Researcher: The target is a bacterial CBS domain-containing protein: MLRSVEMKDYMSTDPVKVKPEDDIFEAIHQLLVYRVSGACVVNDGGYLVGILSELDCLRAILGATYNKSPVGKVSEYMTREVISVKLSDNIVDVATDMMLHKHRRRPVIQDDGMLIGQVTCRQLLRGVKDFATDTE

The starting minibinder is: EEELERARRRREDEEEDEDYEERIEIVKIAIAALRELYKNGLVSKKYFDKMMSLFEEELAYLERLAAEEEEGGDDDDDDDDRRRRR

Predicted complex (target, then binder):
Amino acid sequence: MLRSVEMKDYMSTDPVKVKPEDDIFEAIHQLLVYRVSGACVVNDGGYLVGILSELDCLRAILGATYNKSPVGKVSEYMTREVISVKLSDNIVDVATDMMLHKHRRRPVIQDDGMLIGQVTCRQLLRGVKDFATDTE
Amino acid sequence: EEELERARRRREDEEEDEDYEERIEIVKIAIAALRELYKNGLVSKKYFDKMMSLFEEELAYLERLAAEEEEGGDDDDDDDDRRRRR
Repeated sequence: MLRSVEMKDYMSTDPVKVKPEDDIFEAIHQLLVYRVSGACVVNDGGYLVGILSELDCLRAILGATYNKSPVGKVSEYMTREVISVKLSDNIVDVATDMMLHKHRRRPVIQDDGMLIGQVTCRQLLRGVKDFATDTE
Repeated sequence: EEELERARRRREDEEEDEDYEERIEIVKIAIAALRELYKNGLVSKKYFDKMMSLFEEELAYLERLAAEEEEGGDDDDDDDDRRRRR
């Protein structure tokens, strides 16, 4: 049986999210609890404004201890230029682009920028393998 | 019909046992940093107690998961025990 190439069939609809005003210690704790290396940063309206990784959090924490300063907010350390995908994108094309850029995950957004989900390399790789094996 | 994927997942799980160790180190770094900031007066006692409790709980959980994976994981180079901390 052939599997779909539609994004909606592989994406997670409840990705780990943090807010730009969240405290970095609280953010890294959420990443640890949910066992993800990164989270989508969304504002109060649900719009994607960034990505925060475990490395971003570690950099913030170590920087605060080294400089003897308070730890900052998510917005100070998040990556603002996020490569995202849309529901209309083909999973094979997205997986190929993610491998080229070495991205482990990508947010899925609507045309207006509202976050609706997330995909990972593991999720997409499973879909691609289903096409190759044609298992019943 | 998912037999091939199950086999591949088992192999990937065995190759990813370092994931728990890396996460444990991340928690330890967070705990150490939180202690230093508290010692330097940069976080309140209330905040310190809250976050320290959360991180210590997660550390204990991750250490338990790592011990369980070691018990069931690949032991070709030390097939005979789990470092006598059984």

How does it sit?

Modeller: Its second and third helices cover a largely hydrophobic target patch around Phe25, Ile28, Leu32 and Leu58, with salt bridges at the edges. All structures here, and all verdicts on binding, are computed rather than measured.

Researcher: True or false: with serine in place of the binder's Arg23 and glycine in place of Ala33, binding weakens.

Modeller: False; predicted binding improves. Position 23 loses its salt bridge to target Glu54, and position 33 its packing against target Ile61, but binder Arg11 gains hydrogen bonds to the target backbone at Leu32 and Val33. Smaller side chains may let the binder settle differently. This becomes the working design.

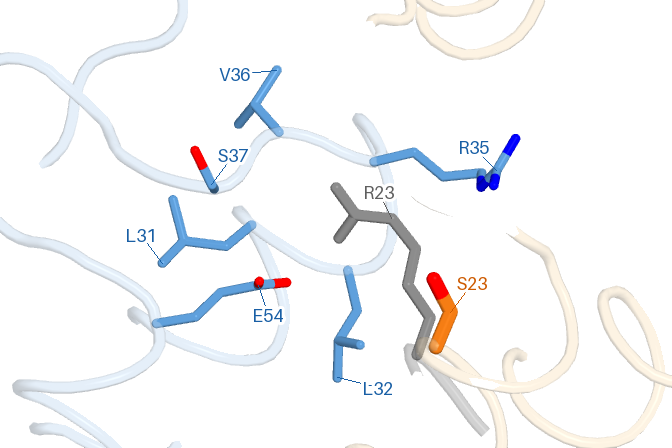
Serine in place of Arg23 near target Arg35 and Glu54, with old side chains gray, new ones orange and target residues blue. These views use one predicted model apiece and draw its polar contacts as dashes; the description keeps to bonds found in a majority of the models.

Researcher: With methionine in place of Leu42 and arginine in place of Tyr47, would binding suffer?

Modeller: Yes, it is predicted to. Methionine keeps leucine's contacts, and arginine trades a hydrogen bond to target Asp23 for a salt bridge. However, the pose shifts and binder Arg11 loses its backbone hold.

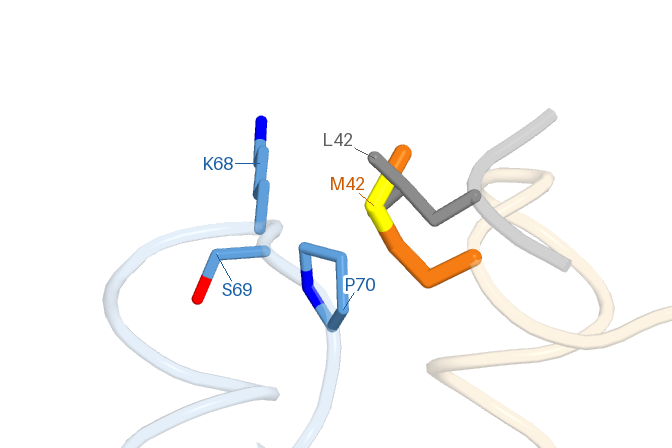
Methionine in place of Leu42, with target Lys68, Ser69 and Pro70.

Researcher: Are alanine in place of Asn40 and valine in place of Leu54 likely to strengthen binding?

Modeller: No, predicted binding falls sharply. Asn40 only grazed target Lys68, and valine still meets target His29. Binder Glu16 loses a salt bridge to target Arg105, but the contacts hardly explain such a drop.

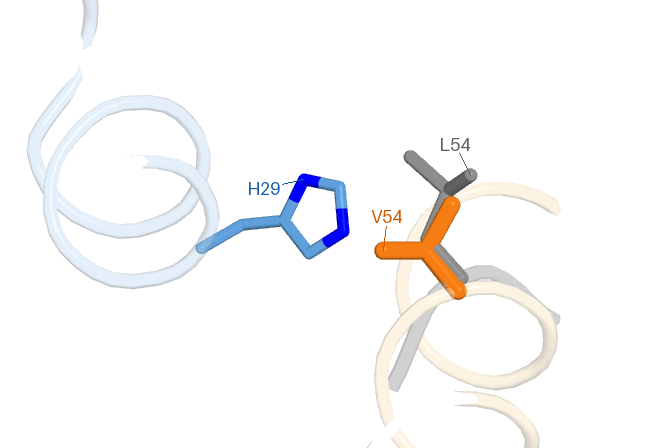
Valine in place of Leu54, with target His29.

Researcher: Briefly: aspartate in place of Glu14, asparagine in place of Tyr47, and binding?

Modeller: Badly impaired in the prediction, with no reliable pose. Glu14 hydrogen-bonded to target Ser12, while Tyr47 lay against target Asp23 and Phe25. Both replacements may be too short for those jobs.

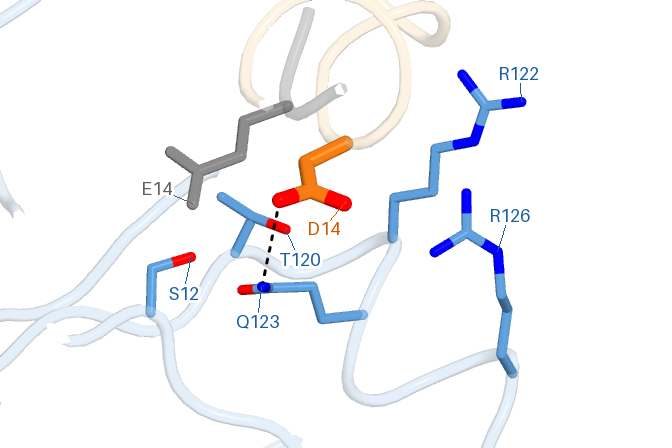
Aspartate in place of Glu14, with target Ser12, Arg122 and Gln123.

Researcher: True or false: lysine in place of Arg10, tyrosine in place of Arg11 and arginine in place of Tyr47 weaken binding.

Modeller: False; predicted binding is about level. In a shifted pose, Lys10 lacks the old salt bridge to target Asp14, but tyrosine hydrogen-bonds to that residue's backbone and nestles against target Val16, Tyr34 and Val36. Arg47 again pairs with target Asp23, so it can be tolerated. The working design stays.

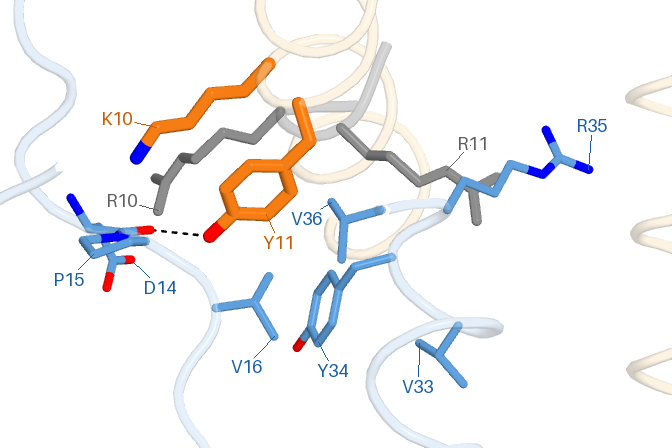
Tyrosine and lysine in place of Arg11 and Arg10, with target Asp14, Val16 and Tyr34.

Researcher: Would binding suffer with glutamate in place of Asp13 and leucine in place of both Lys50 and Met51?

Modeller: Yes, heavily, by the prediction. Position 13 makes no lasting contact either way. Both leucines meet target His29 in a shifted pose, abandoning target Glu26. Leucine cannot replace lysine's salt bridge there, which may matter.

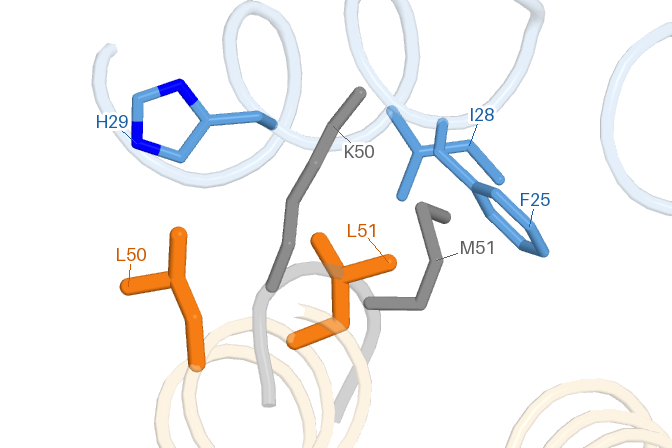
Leucines in place of Lys50 and Met51 near target Phe25 and His29, with the old binder overlaid on the new pose.

Researcher: Are lysine in place of Arg11, methionine in place of Ile26 and valine in place of Phe55 likely to strengthen binding?

Modeller: No, the prediction is far worse and yields no trustworthy pose. Besides Arg11's backbone bonds, these mutations disturb the centre: Ile26 and Phe55 both covered target Ile28 and Leu32. Valine plausibly leaves a cavity, though its share isn't isolated.

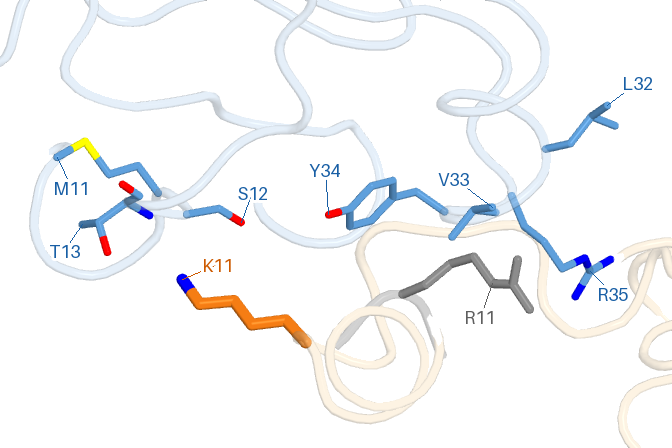
Lysine in place of Arg11, overlaid on the earlier pose near target Leu32, Val33 and Tyr34.

Researcher: What about tyrosine in place of Arg11, alanine in place of Glu15 and glutamine in place of Gly33?

Modeller: Expected binding drops steeply. Glutamine gains a hydrogen bond to target Thr65, but alanine loses the salt bridge to target Arg35, and tyrosine touches only target Tyr34. The first helix's lost polar contacts may outweigh the gain.

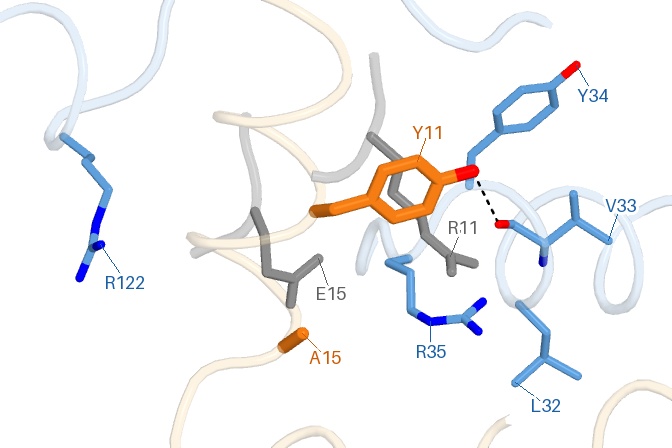
Tyrosine and alanine in place of Arg11 and Glu15, with target Tyr34 and Arg35.

Researcher: True or false: valine in place of Ala7 and aspartate in place of Glu14 weaken binding.

Modeller: False; computed binding holds about steady. Contacts with target Tyr34 and Ser12 go, while binder Glu18 finds the backbone of target Ser37. Aspartate's being tolerated here points to asparagine at 47 in the earlier collapse. Neither mutation is kept.

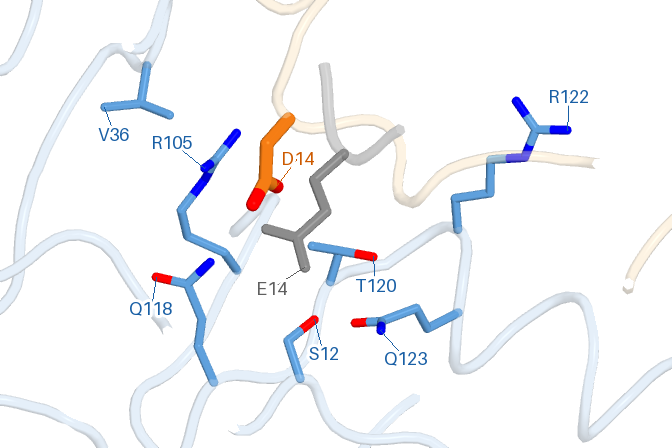
Aspartate in place of Glu14, with target Ser12 and Val36.

Researcher: Would binding suffer with glutamate in place of Leu34, valine in place of Leu54 and alanine in place of Glu58?

Modeller: Yes, severely; the prediction finds no dependable pose. The originals lay against target Phe25, His29, and Leu32 and Val33, respectively. A charge beside Phe25 is probably costly, although valine at 54 also featured in an earlier large drop.

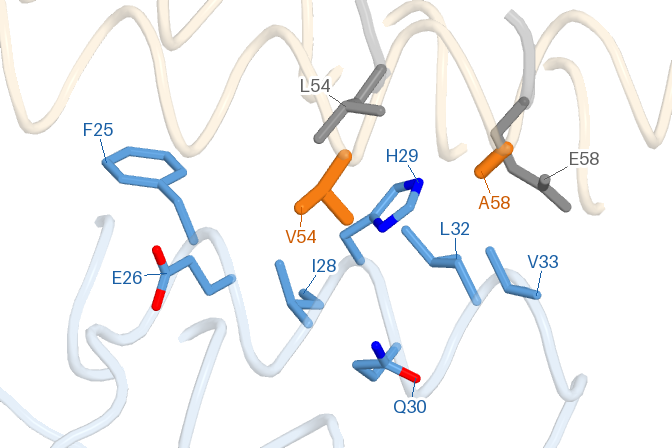
Valine and alanine in place of Leu54 and Glu58, overlaid on the earlier pose near target His29, Leu32 and Val33.

Researcher: Are alanine in place of Glu16, methionine in place of Glu18 and proline in place of Asp19 likely to strengthen binding?

Modeller: Yes, the prediction improves. Glu18 only brushed target Arg35; methionine lies along target Arg35, Val36 and Ser37 and pairs backbones with Arg35. Ala16 gives up salt bridges to target Arg104 and Arg105, but binder Asp17 holds both. Proline makes little contact and may stiffen this loop. All three join the working design.

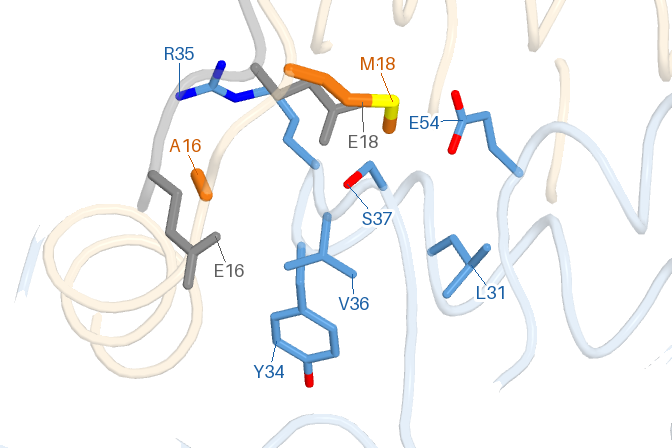
Alanine and methionine in place of Glu16 and Glu18 near target Arg35, Val36 and Ser37, with the old binder overlaid on the new pose.

Researcher: Briefly: asparagine in place of Asp17, glutamate in place of Pro19, phenylalanine in place of Leu37?

Modeller: Predicted binding is much weaker. Asparagine keeps hydrogen bonds but, being neutral, forfeits the salt bridges to target Arg104 and Arg105. Position 19 remains marginal. Phenylalanine reaches target Val71, yet binder Tyr47 leaves target Phe25. Lost charge or crowding could be responsible.

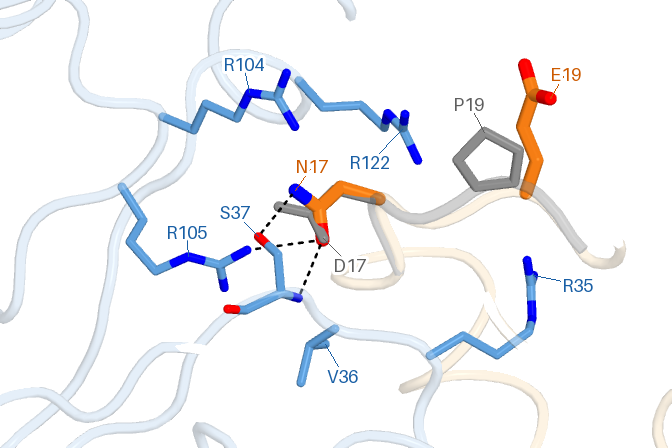
Asparagine and glutamate in place of Asp17 and Pro19, with target Arg35, Arg104 and Arg105.

Researcher: True or false: leucine in place of Arg8, methionine in place of Tyr20 and glycine in place of Leu42 weaken binding.

Modeller: True, according to the prediction. Each gives up packing, against target Val33, Arg35, and Lys68 and Ser69, respectively. New polar contacts elsewhere apparently don't compensate.

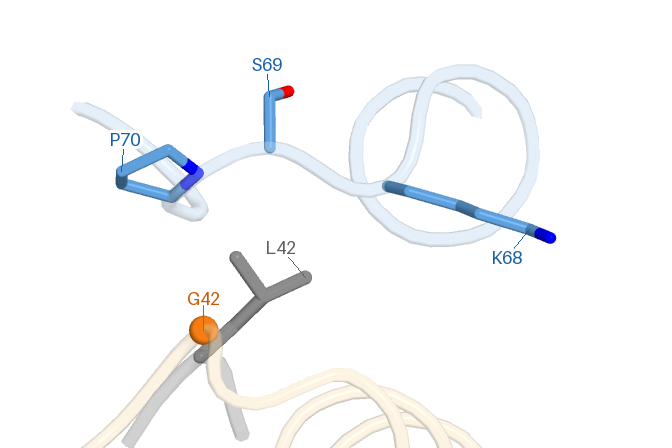
Glycine in place of Leu42, with target Lys68, Ser69 and Pro70.

Researcher: Would binding suffer with aspartate in place of Glu1, alanine in place of Met18 and arginine in place of Ser23?

Modeller: Yes, a large loss is predicted. Position 1 stays clear of the target, and arginine restores the salt bridge to target Glu54. Alanine loses all of methionine's contacts, even the backbone bonds, suggesting that the side chain helps seat the loop.

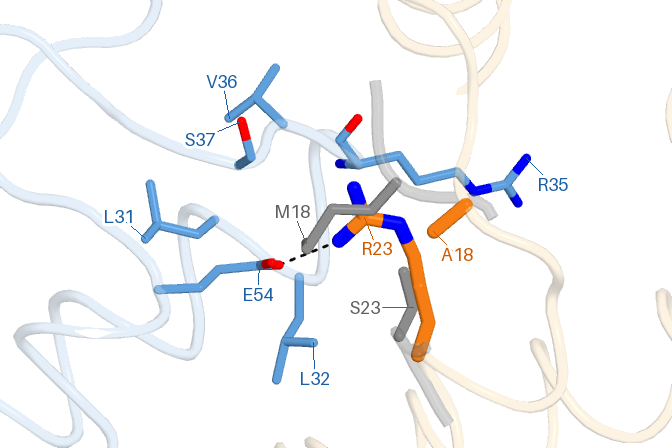
Alanine and arginine in place of Met18 and Ser23, with target Arg35, Ser37 and Glu54.

Researcher: Are lysine in place of Arg10 and aspartate in place of Asn40 likely to strengthen binding?

Modeller: No, they are predicted to be roughly neutral. Position 10 has no steady partner either way. Aspartate gains a salt bridge to target Lys68, perhaps too exposed to count. The working design is unchanged.

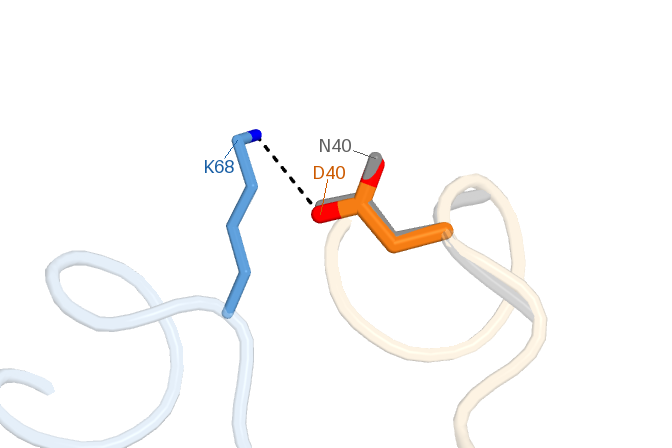
Aspartate in place of Asn40, with target Lys68.

Researcher: And tyrosine in place of Arg11, alanine in place of Met18 and aspartate in place of Pro19?

Modeller: Modelled binding weakens. None keeps a steady contact, so Arg11's salt bridge to target Asp14 goes, along with Met18's hold on target Arg35 through Ser37. That again fits methionine anchoring the loop.

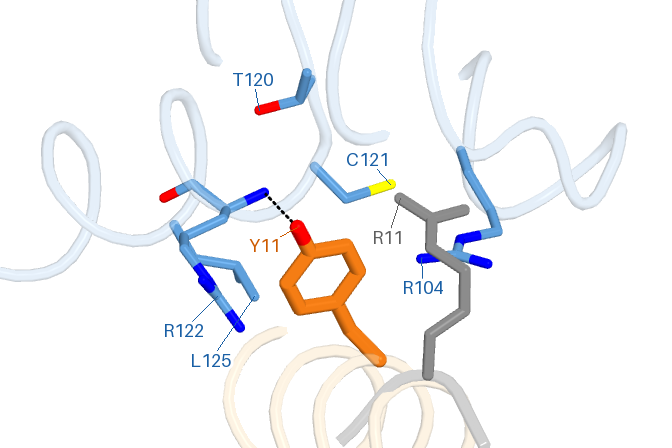
Tyrosine in place of Arg11, with target Arg104, Thr120 and Arg122 and the old binder overlaid on the new pose.

Researcher: Which design comes out best?

Modeller: The one carrying Ala16, Met18, Pro19, Ser23 and Gly33, which has a confident modelled interface and is predicted to bind far better than the start: EEELERARRRREDEEADMPYEESIEIVKIAIAGLRELYKNGLVSKKYFDKMMSLFEEELAYLERLAAEEEEGGDDDDDDDDRRRRR

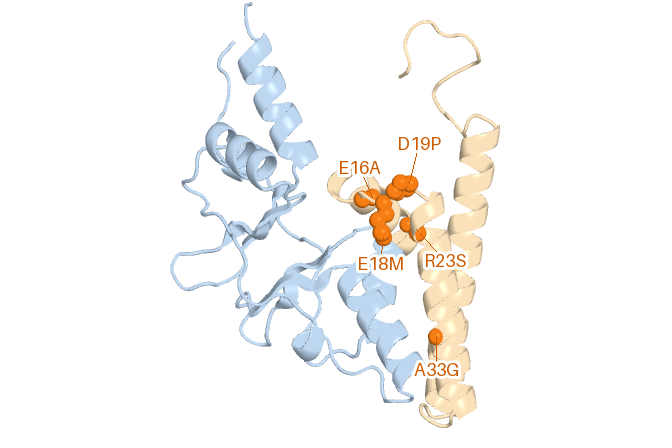
The final complex, with the target pale blue, the binder pale orange and changed side chains as orange spheres.

Researcher: What does this target want from a binder?

Modeller: The predictions favor hydrophobic side chains at binder positions 26, 34, 37, 51, 54 and 55, covering the target's Phe25, Ile28, His29 and Leu32. At the rim, binder Tyr47 and Lys50 suit target Asp23 and Glu26. In the binder's loop, they favor acidic Asp17 facing target Arg104 and Arg105, and a long nonpolar Met18 along target Arg35 through Ser37, with small residues at 23 and 33 in the following helix.

They argue against shrinking or charging the hydrophobic core, neutralizing position 17, trimming position 18, or assuming an extra salt bridge will help. Since the mutations came in groups, each single-position preference remains an inference.